Side-chain edits to a minibinder against a MarR family regulator

The target, a MarR family transcriptional regulator from Bacillota, has the sequence: MGTQDSLIEVIEKLSAMMGEFEDRALNSDELADLTVKQLHYLDVIKKYKKPTFTDLAEEMGVTKPTVTLAVNKLINQGYVKKVQSAEDRRVYHLLLTEMGERVVDVHDKAHRDFARQFMKCLNDEELNQLVTIFKKVVKCE

The starting design, a minibinder of 87 residues, has the sequence: SLEGMKKMLRILVFITPLTRLFIKEVKEEKEEEGSSERLNKMEKELRELLREAKERYRELRKKYLAAGGVLGPEEILPGANSDEDEQ

Here is the predicted structure of the unmutated complex.
Amino acid sequence: MGTQDSLIEVIEKLSAMMGEFEDRALNSDELADLTVKQLHYLDVIKKYKKPTFTDLAEEMGVTKPTVTLAVNKLINQGYVKKVQSAEDRRVYHLLLTEMGERVVDVHDKAHRDFARQFMKCLNDEELNQLVTIFKKVVKCE
Amino acid sequence: SLEGMKKMLRILVFITPLTRLFIKEVKEEKEEEGSSERLNKMEKELRELLREAKERYRELRKKYLAAGGVLGPEEILPGANSDEDEQ
Repeated sequence: MGTQDSLIEVIEKLSAMMGEFEDRALNSDELADLTVKQLHYLDVIKKYKKPTFTDLAEEMGVTKPTVTLAVNKLINQGYVKKVQSAEDRRVYHLLLTEMGERVVDVHDKAHRDFARQFMKCLNDEELNQLVTIFKKVVKCE
Repeated sequence: SLEGMKKMLRILVFITPLTRLFIKEVKEEKEEEGSSERLNKMEKELRELLREAKERYRELRKKYLAAGGVLGPEEILPGANSDEDEQ
């Protein structure tokens, strides 16, 4: 196995470990009913600051009917609300509810906790080497 | 191959947010202890990595979708088109 193949496998394993941190954080706050896909919708809604259904479909790489179904479920579950645009009554903007914000905050905190623990294992020299390795991986065909 | 592109998308989805978090930690250290050549250089390298990872992700995602690929949760990078990271 080549050195690049070994690095890719290690990165995949680290990604799985980060997912385990996320799952534990959501379970401890009793937010475990959400799927990973639903978490990504919530993240995108927060990041894009009041996206439309079209904005969300484009970002998620899915059709507008698919987004509509997913978002309506999140609205029904109390994580998302829609607000009609004052300028175009056919357009709705998507916002997180207070509960939706809490989900995203727990998810973000889990990511930060993972990253912080990861960095504690590395000194400055090792961190610089990791950055050099990641730059190489990013450019790999 | 679609599978190769999918794997690379997953890797970029891991690297990009982790790099954002590293930048945040460096910025916090600069606020606590003051700027230094070491911290400034480290932040510069991390920001360069972040830009490269986001650009690669956008290019690869476009190719993957054009080839008939389907994005699952592990291949979606929230905020890939956002300028928020420039701060």

The site is largely helical. The binder's first helix lies against target residues from I8 to M18 and from H111 to V138. Its second helix runs along target D124 to C140, and a trailing loop reaches target K37, V44, K47 and M60. Nothing here comes from an assay: all structures and effects on binding are computed. Each variant is built on the template, meaning the best design so far, and compared with it. Edits always name binder residues.

The first variant combines L12R, F22K and I76A, and the predicted outcome is a large loss. No reliable complex emerges. In the starting design, binder L12 rests on target V138, binder F22 on target F118, M119, L127 and L130, and binder I76 on target M60. Placing two charges against nonpolar surfaces is a plausible cause.

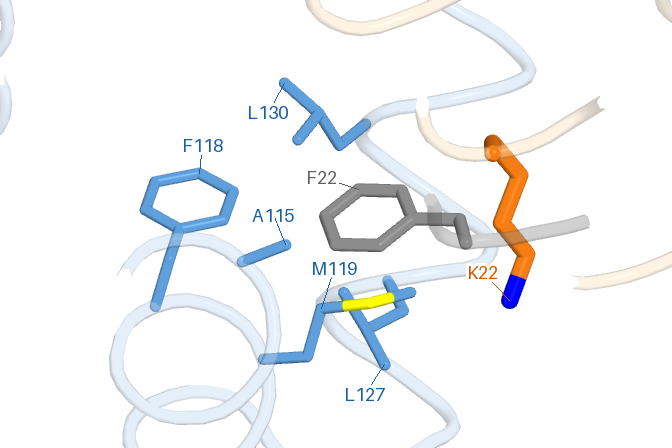
F22K beside target A115, F118, M119, L127 and L130, with the old side chain gray, the new one orange and target residues blue. Throughout, dashed lines are the polar contacts of just the one model drawn; some don't hold up in repeat predictions, and the text doesn't count them.

Modeled next are E25P and E84F, which appear to impair binding. Proline 25 keeps the contact with target M119 but gives up the salt bridge to target R116, and may strain the first helix. In the loop, phenylalanine 84 cannot replace the salt bridges to target K47 and K49.

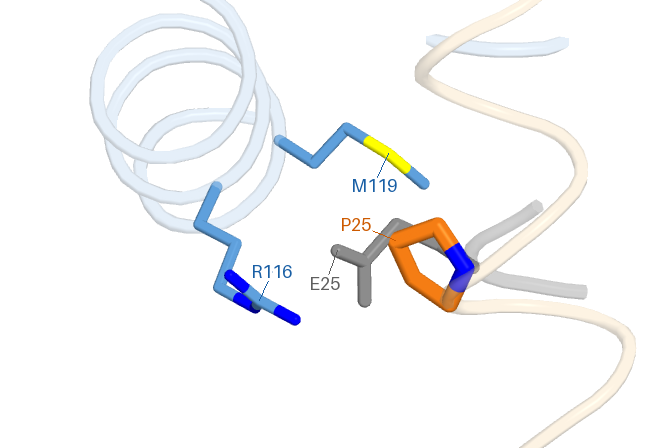
E25P with target R116 and M119.

For binding, F14W, L18V, L21Q and L49I together are predicted to be very harmful. The model cannot place this variant with confidence. All four positions hold nonpolar contacts in the template: 14 around target M18, 18 at target A115 and F118, 21 near target H111, and 49 at target F134. The damage cannot be assigned to any one edit.

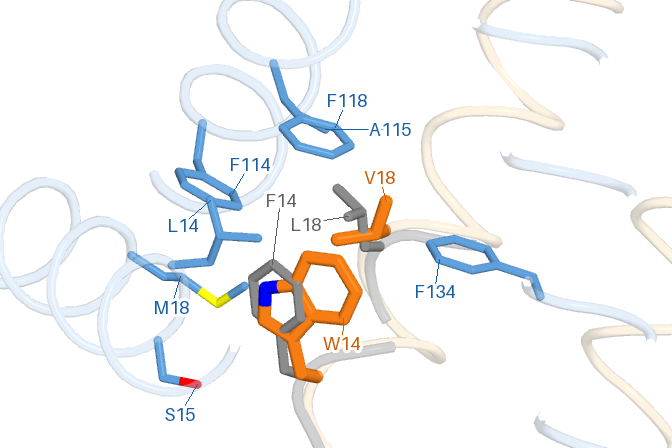
F14W and L18V among target L14, S15, M18, F114, A115, F118 and F134.

The computed outcome for F14Y, E52D and P78A is a loss. Tyrosine 14 still meets target I11, L14 and S15 but no longer M18, perhaps because its hydroxyl suits this greasy patch poorly. Alanine 78 withdraws from target V44, while position 52 is marginal with either acid.

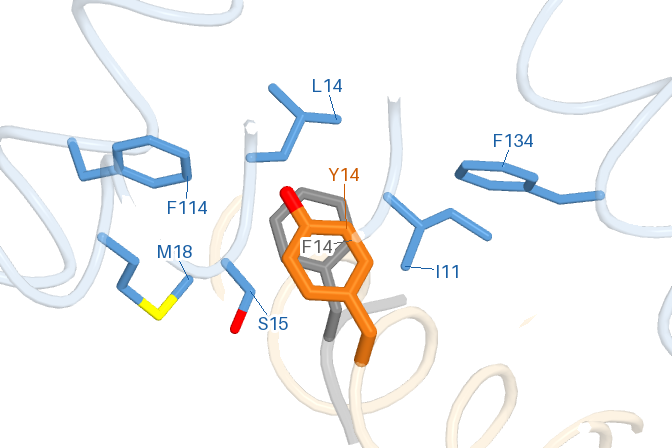
F14Y with target I11, L14, S15, M18, F114 and F134.

Modeled together, I15G, L21Q and R61Y appear to impair binding severely, and no dependable arrangement is found. Glycine removes the side chain that covers target F134 and may loosen the first helix. Glutamine puts a polar group near target A115, and tyrosine replaces an arginine that hydrogen-bonds to the backbone of target E58 and E59.

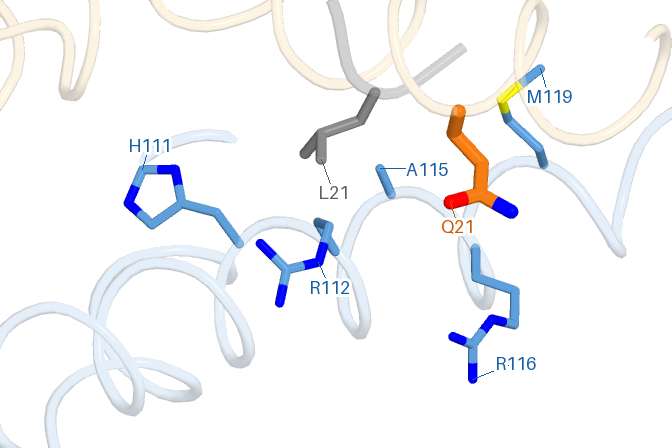
L21Q with target H111, R112, A115, R116 and M119.

The combination of K7R, L18F and F22L is predicted to benefit binding. Where lysine 7 has no stable partner, arginine meets target I8 and forms a salt bridge with target E12. Phenylalanine 18 keeps target A115 and F118 and adds F114 and F134, while the smaller leucine 22 retains only target M119. The ring may be better housed at 18, among the target's aromatics, although the edits are not tested separately. This variant becomes the template.

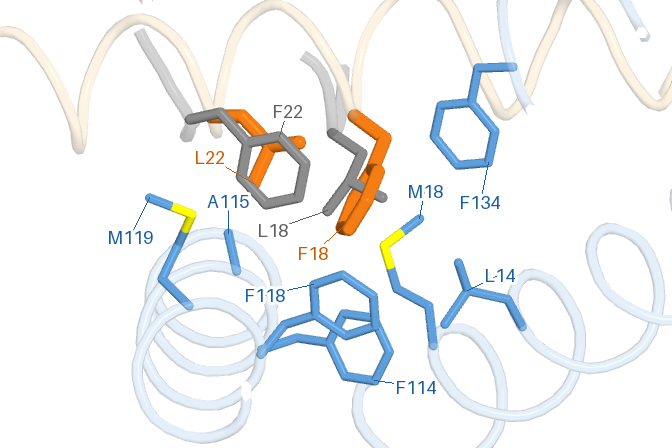
L18F and F22L with target L14, M18, F114, A115, F118, M119 and F134.

For F14M with E28D, the predicted result is a loss. Methionine 14, like tyrosine, misses target M18, and the shorter acid at 28 no longer reaches target R116. The salt bridge from binder R7 to target E12 also disappears, suggesting a small shift of the first helix.

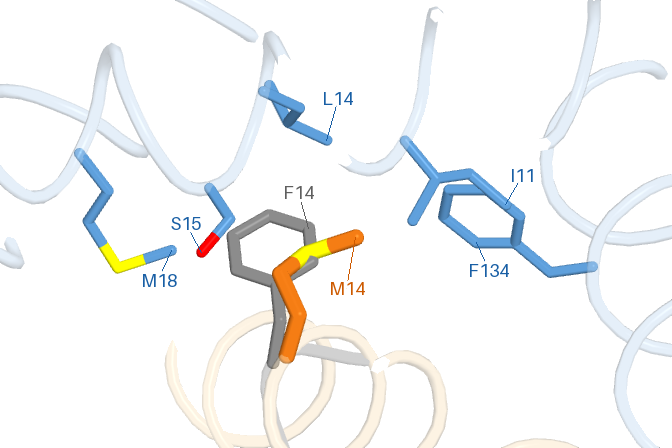
F14M with target I11, L14, S15, M18 and F134.

In the model, M8I, L21A and G79D appear to enhance binding. Position 8 goes from slight contact to none that persists, and alanine 21 keeps target H111 while releasing R112 and A115. Its binder neighbors L22 and K24 take up target A115 and R112 respectively, so the smaller residue may let the helix settle. Aspartate 79 trades a backbone hydrogen bond to target E59 for contact with target K47. All three edits are carried forward.

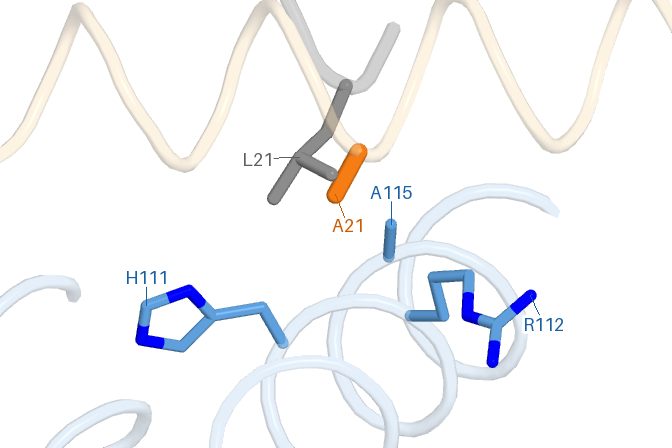
L21A with target H111, R112 and A115.

For binding, L22M and E84A are computed to be inconsequential. Methionine 22 holds target M119 and loses A115, which binder F18 picks up. Alanine 84 only grazes target K47, where the glutamate makes fuller contact. Both positions seem to have some latitude, and the template stays unchanged.

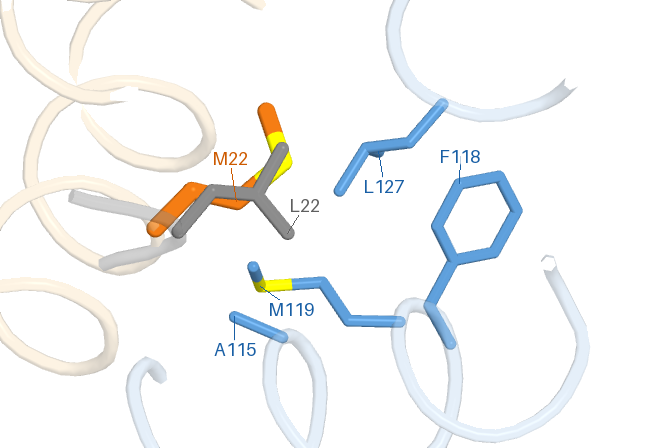
L22M with target A115, F118, M119 and L127.

The predicted outcome for I76M, D79E and N81H is a wash. Methionine 76 keeps target H40 and exchanges M60 for K37, glutamate 79 stays against target K47, and histidine 81 drops a hydrogen bond to target E59. These loop contacts appear able to rearrange at little net cost. The edits are not retained.

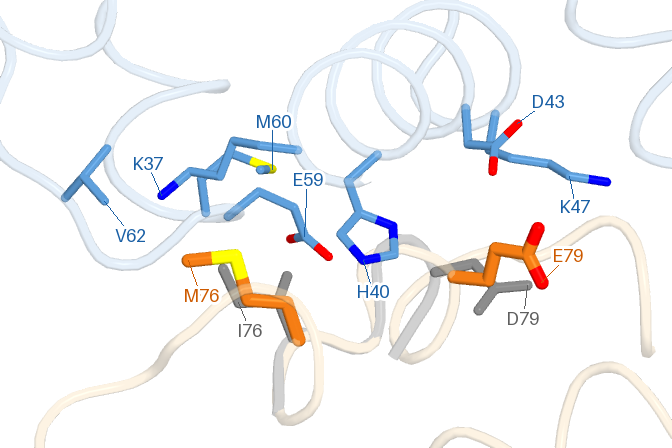
I76M and D79E with target K37, H40, D43, K47, E59, M60 and V62.

When I15R, K24R and S82I are modeled, binding appears greatly impaired, with no credible complex. In the template, binder I15 lies on target F134 and V138, a poor setting for a charge, so I15R is the likeliest culprit. The other edits alter a salt-bridge partner of target D108 and a loop contact with target Y48.

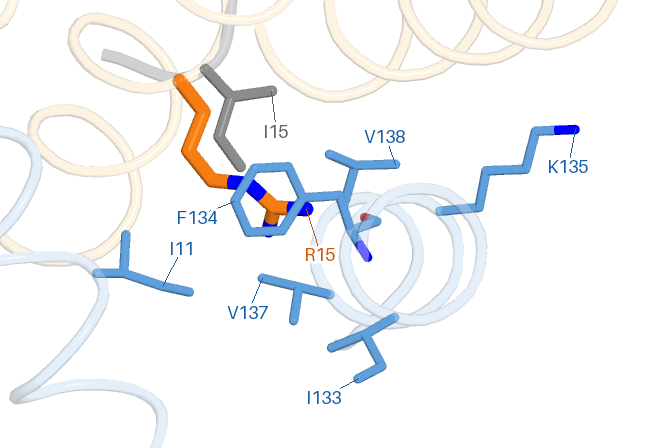
I15R, laid onto the template's pose, with target I11, I133, F134, K135, V137 and V138.

Together, I8F, P17E, E45D and L65E are predicted to be beneficial. Phenylalanine 8 reaches target V137, which isoleucine does not. Position 17 moves from target M18 to H111, and removing its proline may steady the helix. These changes evidently coexist with apparent costs: glutamate 17 lies near the like charge of target E22, and aspartate 45 loses the salt bridge to target K135. Glutamate 65 merely brushes target G61. All four edits enter the template.

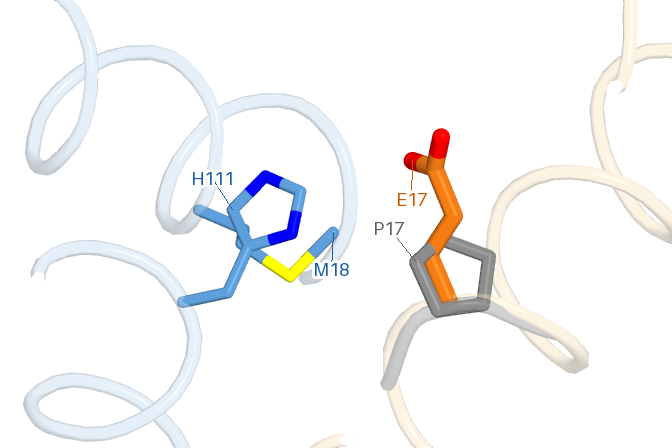
P17E with target M18 and H111.

The computed outcome for F8G, L12F, L49I and P73R is a large loss. Glycine 8 abandons target V137, and arginine 73 gives up the proline's contact with target K37 and its backbone hydrogen bond to target H40. Phenylalanine 12 and isoleucine 49 keep their predecessors' partners, so the contacts point more to positions 8 and 73, although a poorer fit at 12 or 49 remains possible.

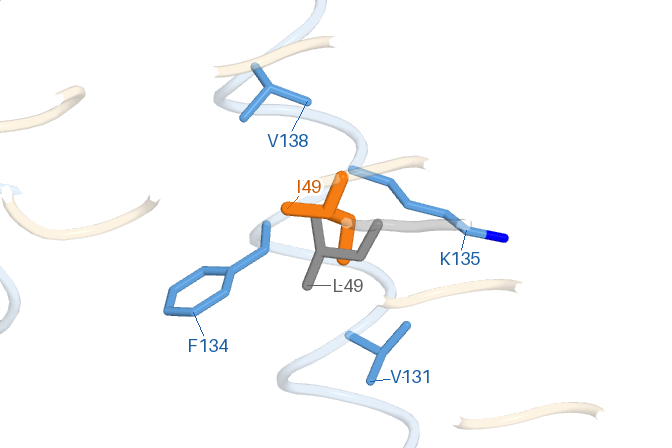
L49I with target V131, F134, K135 and V138.

Modeled as a set, R7K, F8V, F18A and E52Q appear to weaken binding sharply. Alanine 18 leaves target F114, A115, F118 and F134, probably opening a cavity in the interface. Valine 8 falls short of target V137, and lysine 7 loses the salt bridge to target E12. Position 52 remains peripheral, but binder R56 loses its hydrogen bonds to the target backbone.

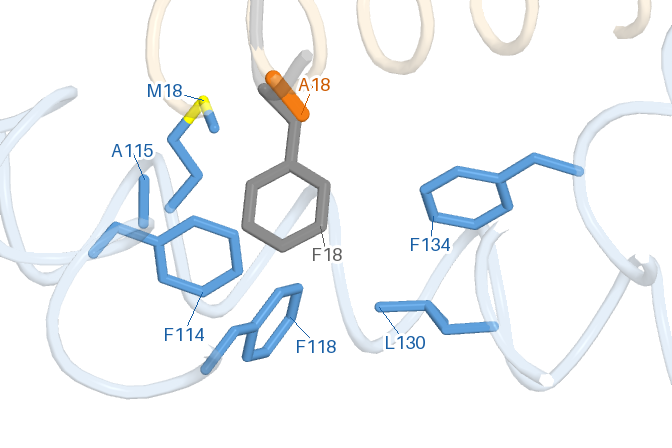
F18A with target M18, F114, A115, F118, L130 and F134.

For binding, F14T, K24D, R56K and L71Y are predicted to be harmful. The small threonine 14 reaches neither target M18 nor F114, and aspartate 24 forfeits the salt bridge to target D108. Lysine 56 exchanges a hydrogen bond to the backbone of target V138 for a salt bridge with target E141, while tyrosine 71 scarcely meets the target.

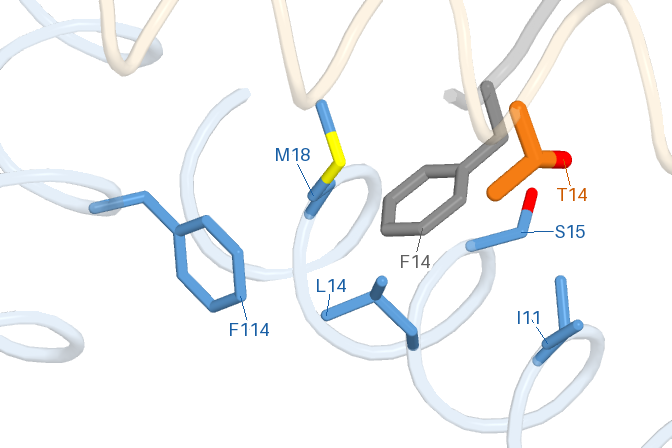
F14T with target I11, L14, S15, M18 and F114.

The predicted outcome for E28A and D79G is a gain. Alanine 28 surrenders a salt bridge to target R112, and the restored glycine 79 largely lets go of target K47, which binder R20 now touches. The contacts do not explain the improvement, though alanine may favor the helix and glycine may relax the loop. This variant becomes the template.

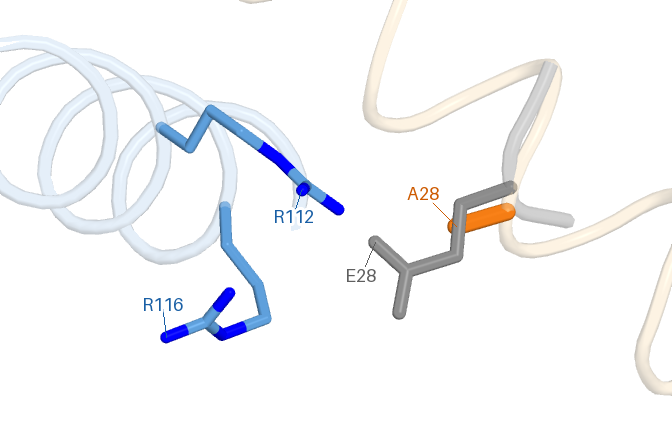
E28A with target R112 and R116.

In the model, F14I, L46M and L71I appear to impair binding. Isoleucine 14 picks up target E12 but loses L14, M18 and F114. Methionine 46 gains target L127, and position 71 loses an already faint contact. Tyrosine, methionine, threonine and isoleucine at 14 all miss target M18, which suggests that phenylalanine fits this patch particularly well.

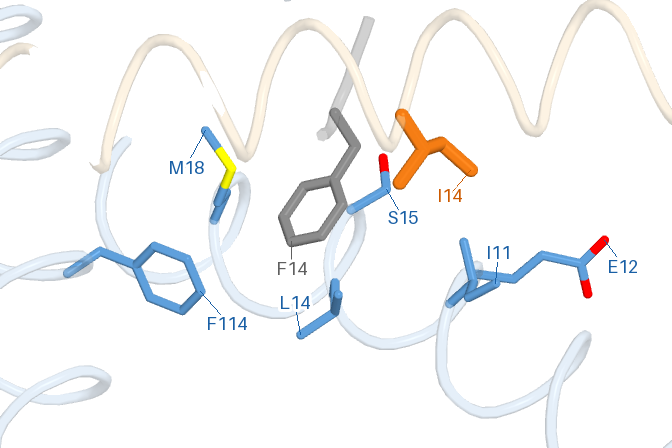
F14I with target I11, E12, L14, S15, M18 and F114.

The edits L46N, L49E and I76M are predicted to be very harmful to binding. Glutamate 49 hydrogen-bonds to the backbone of target K135 but loses the leucine's contacts with target V131 and V138, bringing a charge to a mostly nonpolar surface. Position 46 stays marginal, and methionine 76, seen earlier in a neutral variant, adds contacts. Position 49 is therefore the main suspect.

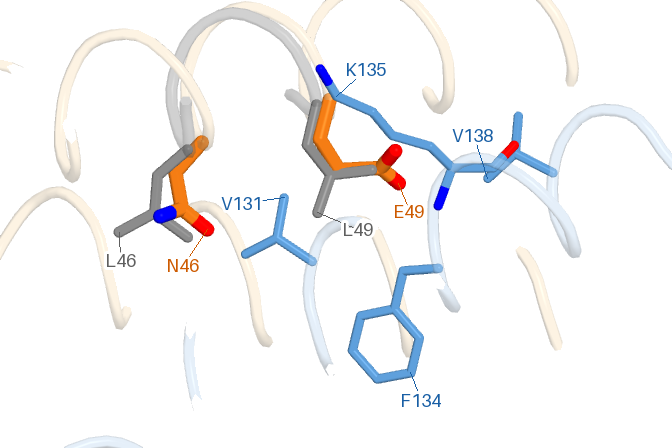
L49E and L46N with target V131, F134, K135 and V138.

For E17R, A28L and L49N, the computed outcome is a large loss. Arginine 17 replaces the like-charge pairing with target E22 and D43 by a salt bridge to D43, and leucine 28 hardly engages the target. Asparagine 49, however, leaves target F134 and V138, despite a new hydrogen bond to the backbone of target V131. Lost nonpolar cover probably outweighs the improved charge pairing.

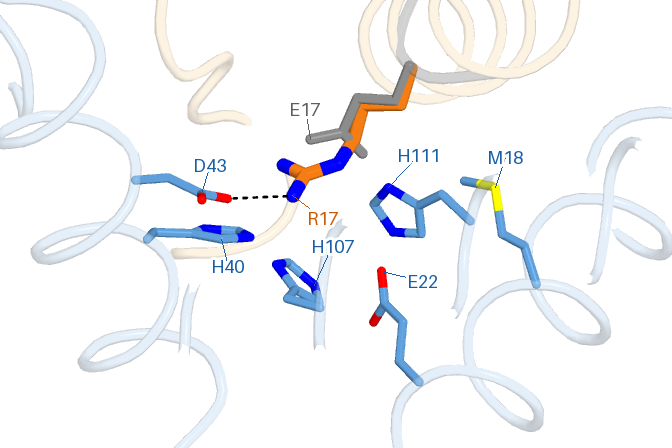
E17R with target M18, E22, H40, D43, H107 and H111.

The best design overall is the template produced by E28A and D79G. It is predicted to bind far better than the start, with a confidently modeled interface, and carries K7R, M8F, P17E, L18F, L21A, F22L, E28A, E45D and L65E.

Its sequence is: SLEGMKRFLRILVFITEFTRALIKEVKAEKEEEGSSERLNKMEKDLRELLREAKERYRELRKKYEAAGGVLGPEEILPGANSDEDEQ

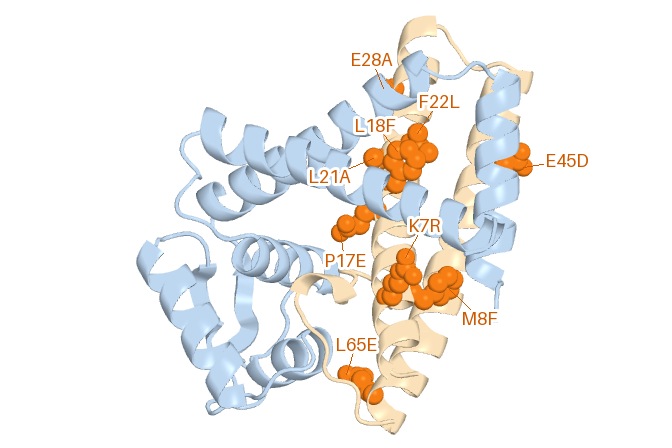
The final complex, with the target pale blue, the binder pale orange and side chains that differ from the start as orange spheres.

The predictions favor a nonpolar core carried by the binder's first helix, although every inference rests on edits made in groups. They favor phenylalanine at 14 against target L14, M18 and F114, at 18 among target F114, F118 and F134, and at 8 against target V137. Binder L12, I15 and L49 supply aliphatic cover for the target surface from V131 to V138. A small residue suits 21, and leucine or methionine serves at 22 against target M119.

Around this core, the favored design pairs binder R7 with target E12, binder K24 with target D108, and binder E25 with target R112 and R116, while binder R56 and R61 hydrogen-bond to the target backbone. The loop tolerates some change, though binder P73 may be worth keeping. The predictions weigh against charged or polar residues at 12, 15, 22 and 49, against replacing F14, and against shrinking 8, 15 or 18. An added salt bridge at the rim is not expected to repay the loss of nonpolar contact in the core.